Client: What surface does this antibody Fv cover on its target, a DUF721 domain-containing protein?

Target: MKKKMKDIHSVSSVWKDCSFSGKYDIDEFAVNKKKFIVYVPSGIIKKDIEMNSAAMLRELNGKLPGRCAVSAIEVKVRRR

Starting design: VH: QITLKESGPTLVKPTQTLTLTCTFSGFSLSTSDVVVSWIRQPPGKALEWLASIFGKDLKLYNPSLKSRLTVTKDTSKNQVVLTMTNMDPVDTATYYCARMDLSLFAYWGQGTLVTVSS VL: DIQMTQSPSSLSTSVGDRVTITCRASQDIDNYLAWYQQKPGKAPKLLIYDATTLQSGVASRFSGSGSGTDFTFTISSLQPEDVATYFCQQSYDYPTTFGQGTKLEIK

Predicted complex (target, then binder):
């Protein structure tokens, strides 16, 4: 529990530090089985992230320790 | 092209605070998303990572030294500053700044030897 | 913290010899292992990352192998310019940590 919570916080903090994070107003995240999950309000934003996910993943993982490296960025639509 | 250079005192007394500055050329802290790290090496001993400062404002410190370390950046001067409090003779080392990429260090400053002695 | 233990601590051998240096991690670090060369009075130079991948511009006589806890660095044929201390680094977890080094000399 404690380690899992720290890992989630660490990845989300690094995401907010990444160059691409300012383009998207994202404040809901999860980590599941080394997948970094971001929740977005629309399918347009989802597709934009998916098209750029390789570069985003490379920057994100470059700022994480190896044990926290994520294998994919998963995008889920969650409307408010 | 990319260069880093450490500057600061070469001799400090026990209990004093060390302040070191890393100055960059060949890239800009204000326009690039780079990670800068401080690493030290006591004479004849292993390298020890001290701190990293990430693009916007994320900072990480070696837990064994966290209470003594502060890292900050000044993007207008293209500089990163390390402060280390309560210096002791065991802190005698060469201090490096380096650019970190994928947790690796391909770009290093020349290093500056800091001697802590009465 | 993850401890990195190198063997041997020093090594003296002849030009043209095959050199082998080992690095052991105190826990499984997958392939998050790098090798550096450091000459006296100089900053380290990155040679190998991800355990086996040669950094751009590094001579092909340098190689790395291993995964998990046991890693090997090899110089296939020692050259005079290879006299240096060699370090491993784990980047699996913070704090990133380094081996104590292996000092390589020529007889």
């Amino acid at each position: 529990m404690k380690k899992k919570m720290k890992d989630i916080h660490s990845v989300s903090s690094v995401w907010k530090d990444c160059s691409f994070s300012g383009k998207y107003d994202i404040d809901e995240f999860a980590v599941n089985k080394k997948k970094f999950i971001v929740y977005v309000p629309s399918g347009i934003i989802k597709k934009d992230i998916e098209m750029n996910s390789a570069a985003m993943l490379r920057e994100l993982n470059g700022k994480l320790p190896g044990r926290c490296a994520v294998s994919a960025i998963e995008v889920k639509v969650r409307r408010r | 092209q990319i260069t880093l250079k450490e500057s600061g005192p070469t001799l400090v007394k026990p209990t004093q605070t060390l302040t070191l500055t890393c100055t960059f050329s060949g890239f800009s802290l204000s326009t690039s998303d780079v990670v800068v790290s401080w690493i030290r090496q006591p004479p004849g001993k292993a390298l020890e990572w001290l701190a990293s400062i990430f693009g916007k404002d994320l900072k990480l410190y070696n837990p064994s030294l966290k209470s003594r370390l502060t890292v900050t950046k000044d993007t207008s001067k293209n500089q990163v500053v390390l402060t280390m409090t309560n210096m002791d003779p065991v802190d005698t080392a060469t201090y490096y700044c380096a650019r970190m990429d994928l947790s690796l260090f391909a770009y290093w400053g020349q290093g500056t030897l800091v001697t802590v002695s009465s | 913290d993850i401890q990195m233990t190198q063997s041997p601590s020093s090594l003296s051998t002849s030009v043209g010899d095959r050199v082998t240096i080992t690095c052991r991690a105190s826990q499984d670090i997958d392939n998050y292992l790098a090798w550096y060369q450091q000459k006296p009075g100089k900053a380290p130079k990155l040679l190998i990352y991800d355990a086996t991948t040669l950094q751009s511009g590094v001579a092909s006589r340098f190689s790395g192998s291993g995964s998990g806890t046991d890693f090997t660095f090899t110089i296939s044929s020692l050259q005079p310019e290879d006299v240096a201390t060699y370090f491993c680094q784990q980047s699996y977890d913070y704090p990133t940590t380094f081996g104590q080094g292996t000092k390589l000399e020529i007889k």

Consultant: A mostly helical patch, around D17 on one side and from G62 to R67 on the other. CDR-H2 meets D17, CDR-H3 rests on G62, and CDR-L3 follows P65 through R67. Binder residues are always marked heavy or light, and unmarked ones are the target's; numbering is sequential along each chain. All structures and outcomes here are computed predictions, untested by experiment.

Client: The starting sequence is our working design until a step improves on it. Can heavy V35I + heavy L102G + light S91A out-bind it?

Consultant: No, it is predicted to fall short. Heavy L102 lies against G62, heavy V35 grazes K63, and light S91 makes a backbone hydrogen bond to G66. The variant has no reliable placement. Removing the leucine side chain may cost packing, but the three edits cannot be separated.

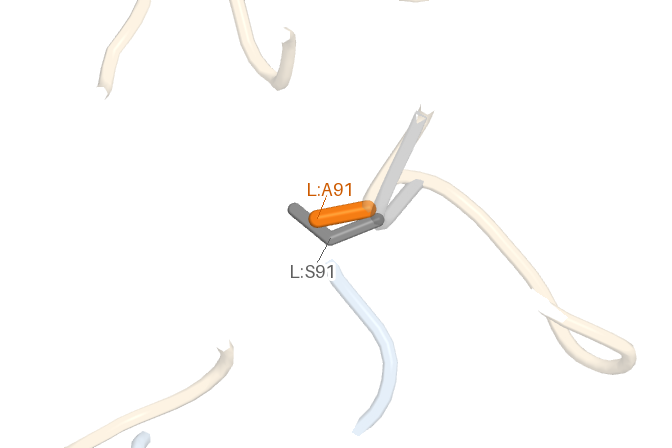
Light S91A is overlaid on the earlier pose, old side chain gray and new orange, with no target residue (blue in close-ups) near enough to draw. The close-ups each come from a single predicted structure, whose polar contacts are dashed; the text counts only contacts that most of the models share.

Client: Does heavy G55H + heavy L102F + heavy L104K make a better binder?

Consultant: No, a worse one is predicted. Beforehand, the backbone of heavy G55 bonds to D17, heavy L102 covers G62, and heavy L104 has no lasting partner. Afterward the pose is too uncertain to show a cause.

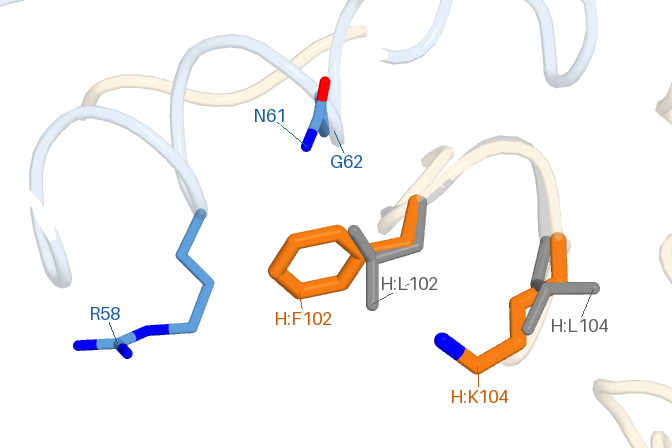
Heavy L102F + heavy L104K is overlaid on the earlier pose beside R58, N61 and G62.

Client: Evaluate the effect on affinity of just heavy L102F + heavy L104K.

Consultant: Predicted affinity decreases, so this pair hurts even without the histidine. A rigid ring may be harder to seat against G62 than leucine in this loop, though no dependable structure confirms that.

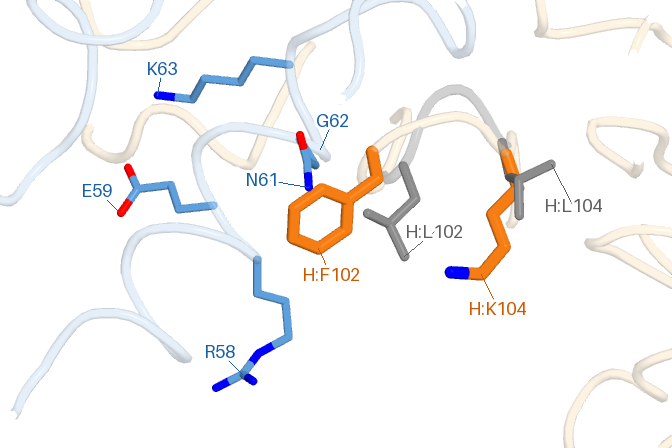
Heavy L102F + heavy L104K is overlaid on the earlier pose near R58, E59, N61, G62 and K63.

Client: Is the binder worse after heavy F54I?

Consultant: Yes, it is expected to bind worse. The ring of heavy F54 lies against K63, and with isoleucine no clear binding mode emerges. An aromatic face probably suits lysine's long, positively tipped side chain better than a branched aliphatic group does.

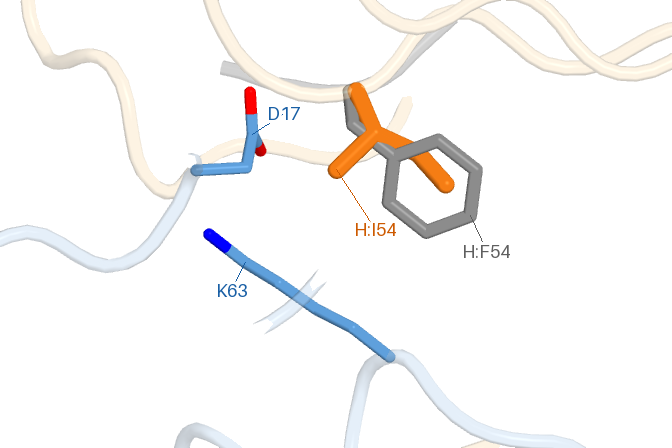
Heavy F54I is overlaid on the earlier pose with D17 and K63.

Client: True or false: heavy G55H + heavy S103G would outperform the working design.

Consultant: False, it is predicted to underperform. Heavy G55 bonds to D17 through its backbone, while heavy S103 only brushes G62 and L64. The variant cannot be placed reliably, and those contacts do not explain the loss.

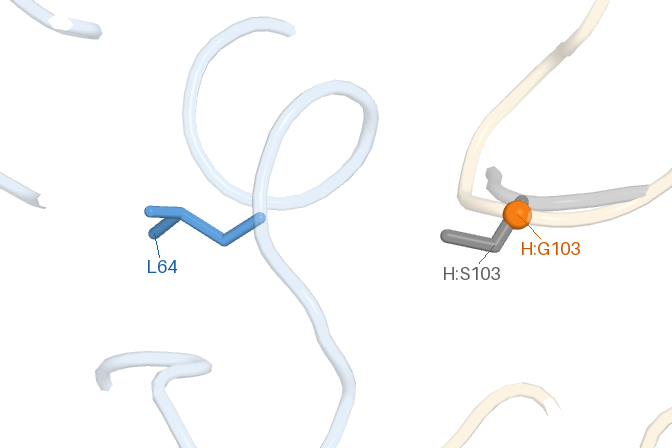
Heavy S103G is overlaid on the earlier pose next to L64.

Client: Can heavy F54Y + light S91R + light D93S out-bind the working design?

Consultant: No, it falls short in the predictions, with its pose unresolved. Serine cannot keep the salt bridge from light D93 to R67. The step also adds a hydroxyl to the ring on K63 and a bulky positive residue near G66, so any of the edits could contribute.

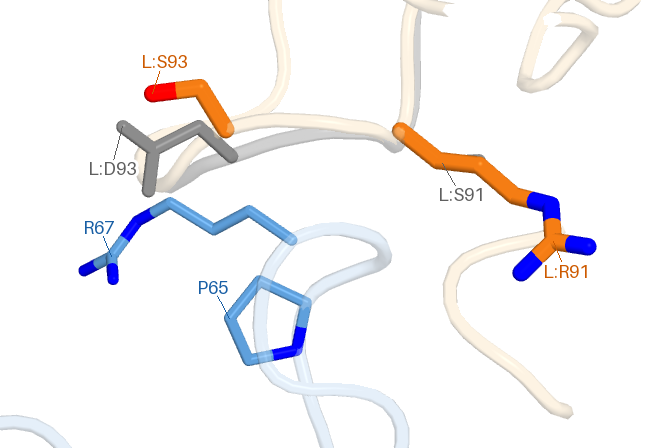
Light D93S + light S91R is overlaid on the earlier pose with P65 and R67.

Client: Does heavy L102F + heavy S103G + heavy L104K improve the binder?

Consultant: Yes, predicted binding is far better, and this becomes the working design. Where leucine met only G62, heavy F102 spreads across R58, N61 and G62 and forms a backbone hydrogen bond with G62. Heavy G103 just skims G62, and heavy K104 has no stable contact. Elsewhere, heavy F54 gains packing on D17, heavy L58 on S13, and light Y92 on G66.

The same phenylalanine and lysine lose without heavy S103G, so glycine makes the difference in this setting. Its backbone freedom plausibly lets the ring settle. It is no general cure, since it loses when paired with heavy G55H in the original loop.

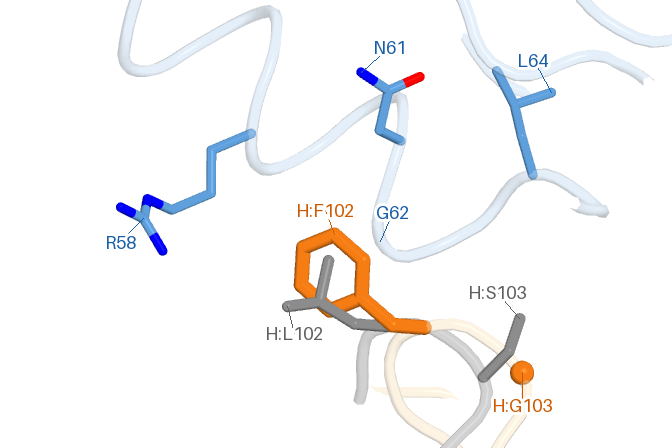
Heavy L102F + heavy S103G appears with R58, N61, G62 and L64.

Client: How does heavy F102T + light Y94I affect affinity?

Consultant: Computed affinity drops sharply, and no trustworthy pose remains. One edit removes the ring covering R58, N61 and G62, the other the ring against P65. Smaller, branched side chains probably cannot replace those broad surfaces, though each edit's share is unknown.

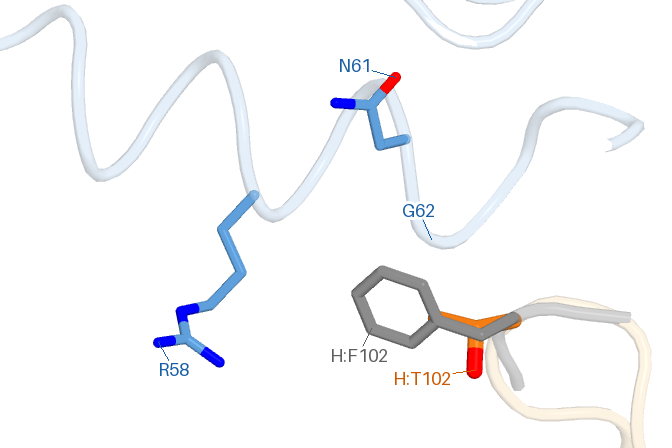
Heavy F102T is overlaid on the earlier pose facing R58, N61 and G62.

Client: Is binding worse after heavy K56R + light Y92R?

Consultant: Yes, it is predicted to be far worse. Heavy K56 lies against D17 and hydrogen bonds with D17, S21 and the C18 backbone. Light Y92 holds G66 and R67 through packing and backbone bonds. The new arrangement is uncertain, but arginine may fit the lysine's site poorly, or be repelled beside R67.

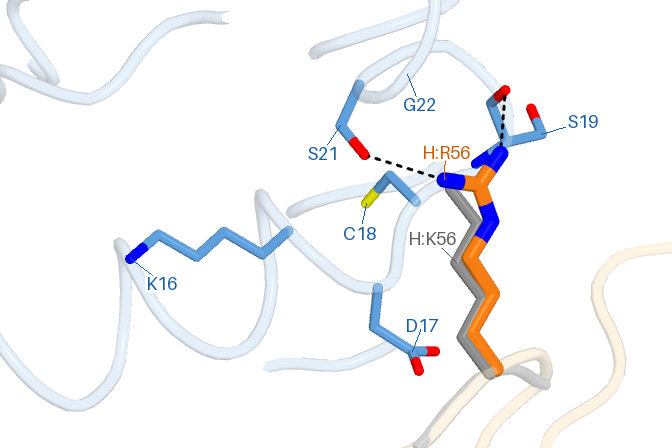
Heavy K56R appears among K16, D17, C18, S19, S21 and G22.

Client: True or false: heavy F54K + light S91F would beat the working design.

Consultant: False, it is expected to do far worse, with no settled pose. Heavy F54 touches both D17 and K63, so lysine there trades a ring for a positive charge near K63. Phenylalanine might also crowd the place where light S91 bonds to G66.

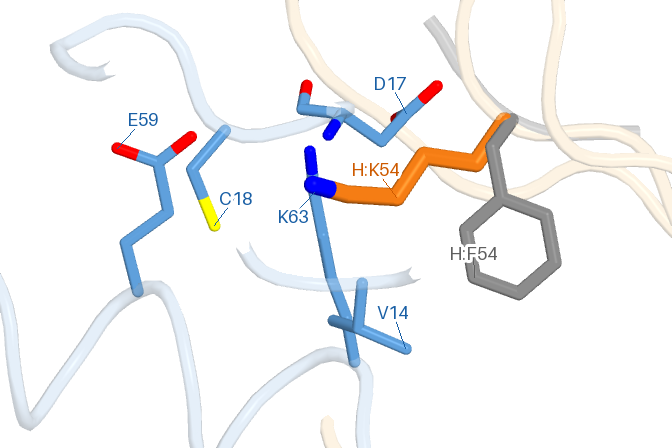
Heavy F54K is overlaid on the earlier pose among V14, D17, C18, E59 and K63.

Client: Can light D93Y alone out-bind the working design?

Consultant: No, it is predicted to fall far short. Light D93 rests against R67 and forms a salt bridge with it, whereas the tyrosine variant finds no convincing fit. This lone edit suggests that the negative charge matters, consistent with the earlier loss involving light D93S.

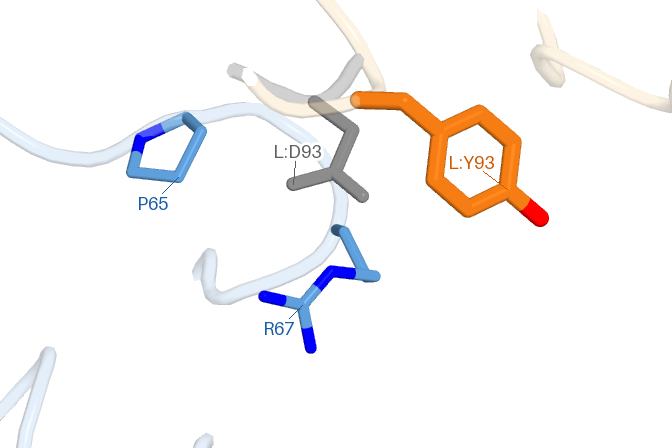
Light D93Y is overlaid on the earlier pose beside P65 and R67.

Client: Does light N31K make it a better binder?

Consultant: Yes, as modelled it does, and the edit joins the working design. Neither asparagine nor lysine at this CDR-L1 position keeps in contact with the target, so the contacts leave the gain unexplained.

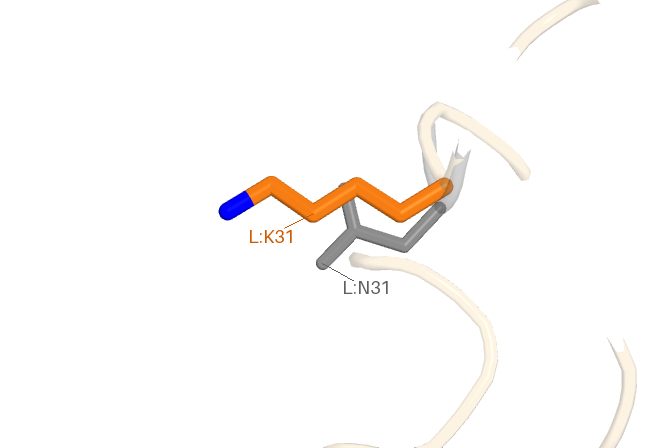
Light N31K is shown with no target residue close enough to draw.

Client: Evaluate what heavy G103L + light T52S does to affinity.

Consultant: Predicted affinity falls steeply, and the pose becomes unreliable. Heavy G103 lightly touches G62, while light T52 has no consistent partner. Leucine may crowd or stiffen CDR-H3, which seems the likelier cause, but the light edit is not ruled out.

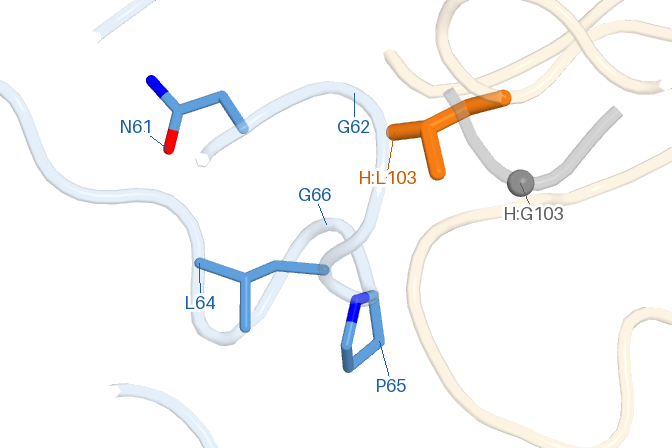
Heavy G103L appears with N61, G62, L64, P65 and G66.

Client: Is the binder worse after heavy G55H + light S91A?

Consultant: No, it is predicted to bind better, and both edits enter the working design. Heavy H55 keeps the backbone bond to D17 and adds packing against S19. Light A91 keeps the backbone bond to G66, which needs no serine hydroxyl. Heavy D33 also gains packing on K63, and heavy K56 a bond to the K16 backbone.

The extra coverage may explain the gain, though neither edit is isolated. Both appear earlier in losing combinations, so their value may depend on the surrounding sequence.

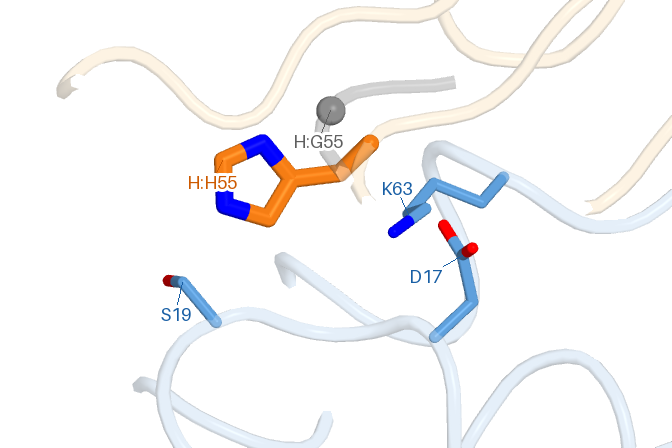
Heavy G55H appears beside D17, S19 and K63.

Client: True or false: heavy G103T + light Y32S + light Y94F would outperform the working design.

Consultant: False, its computed binding is far weaker, and it sits differently on the target. The old residues meet G62, G66 and P65 respectively. Now heavy T103 lies on M5, light S32 grazes K6, and light F94 contacts M5 and I8 while bonding to the K3 backbone. These new contacts probably reflect a lost fit at the original site, with no single edit identifiable as the cause.

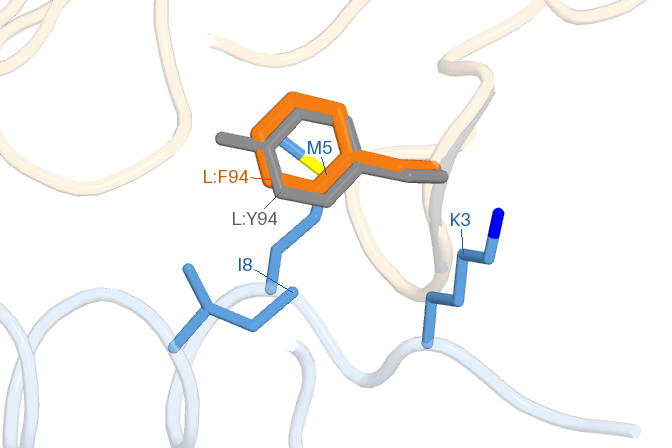
Light Y94F appears with K3, M5 and I8, the old binder overlaid on the new pose.

Client: Can heavy K56H + light Y92E + light Y94T bind more tightly than the working design?

Consultant: No, it is expected to fall far behind, and its placement is unclear. Histidine probably lacks the reach of heavy K56 toward K16, C18 and S21. The light edits also strip away the rings lying along P65, G66 and R67, so both sides of the interface change at once.

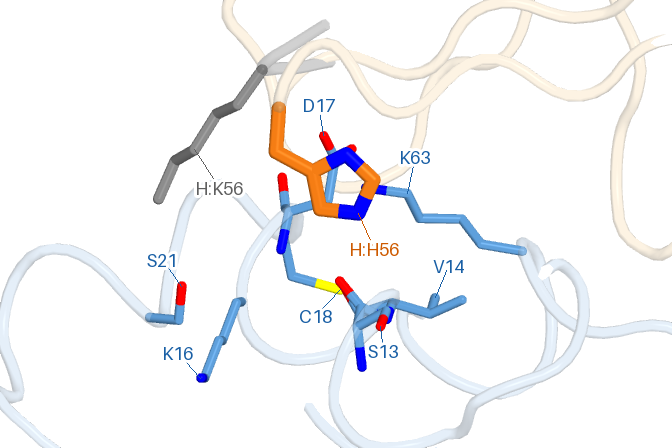
Heavy K56H is overlaid on the earlier pose near residues including K16, D17, C18 and S21.

Client: Does light Y92W make a better binder?

Consultant: No, predicted binding is about the same, so the working design keeps tyrosine. Tryptophan preserves both the packing and the backbone hydrogen bonds with G66 and R67. Either aromatic seems to serve, and the larger ring finds no additional partner.

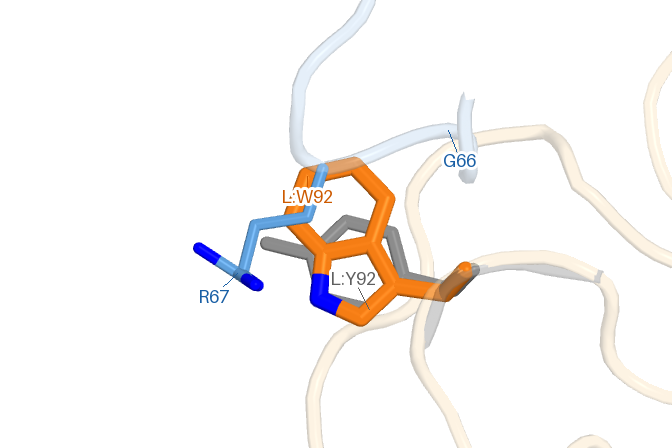
Light Y92W appears against G66 and R67.

Client: Which design comes out best overall?

Consultant: The one carrying heavy G55H + heavy L102F + heavy S103G + heavy L104K + light N31K + light S91A. It is predicted to bind far better than the start, with a confidently modelled interface.

Final design: VH: QITLKESGPTLVKPTQTLTLTCTFSGFSLSTSDVVVSWIRQPPGKALEWLASIFHKDLKLYNPSLKSRLTVTKDTSKNQVVLTMTNMDPVDTATYYCARMDFGKFAYWGQGTLVTVSS VL: DIQMTQSPSSLSTSVGDRVTITCRASQDIDKYLAWYQQKPGKAPKLLIYDATTLQSGVASRFSGSGSGTDFTFTISSLQPEDVATYFCQQAYDYPTTFGQGTKLEIK

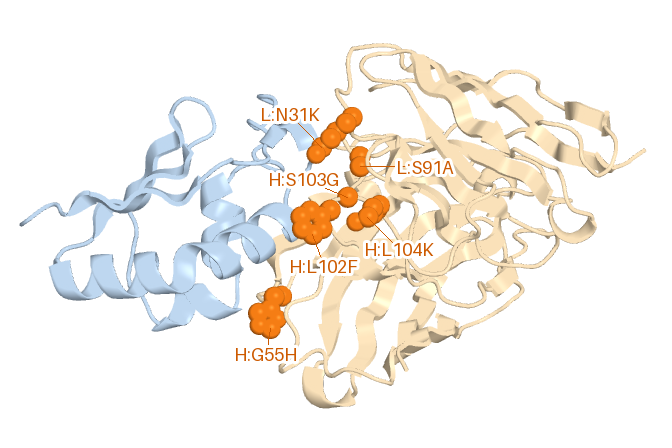
The whole final complex shows the target in pale blue and the binder in pale orange, with side chains that differ from the start as orange spheres.

Client: What does this target want from a binder?

Consultant: The predictions favor aromatic rings across the patch: heavy F54 against D17 and K63, heavy F102 over N61 and G62, light Y94 on P65, light Y32 on G66, and tyrosine or tryptophan at light 92. Having no side chains, G62 and G66 plausibly let rings come close. Heavy F102 pays off only with glycine at heavy 103 among the variants tried.

They also favor acids opposite the target's positive charges, with light D93 at R67 and the unedited heavy D33 at K63. Around D17, the preferred design has heavy K56 for hydrogen bonds, heavy H55 reaching S19, and heavy L58 covering S13 and V14. A small residue at light 91 accompanies the backbone pairing with G66, and light K31 helps for no visible reason.

The clearest things to avoid, on single-edit predictions, are losing the ring at heavy 54 and the acid at light 93. Combined edits also argue, less directly, against bulk at heavy 103 or light 91, replacing heavy K56, and exchanging the other interface rings for small or charged side chains.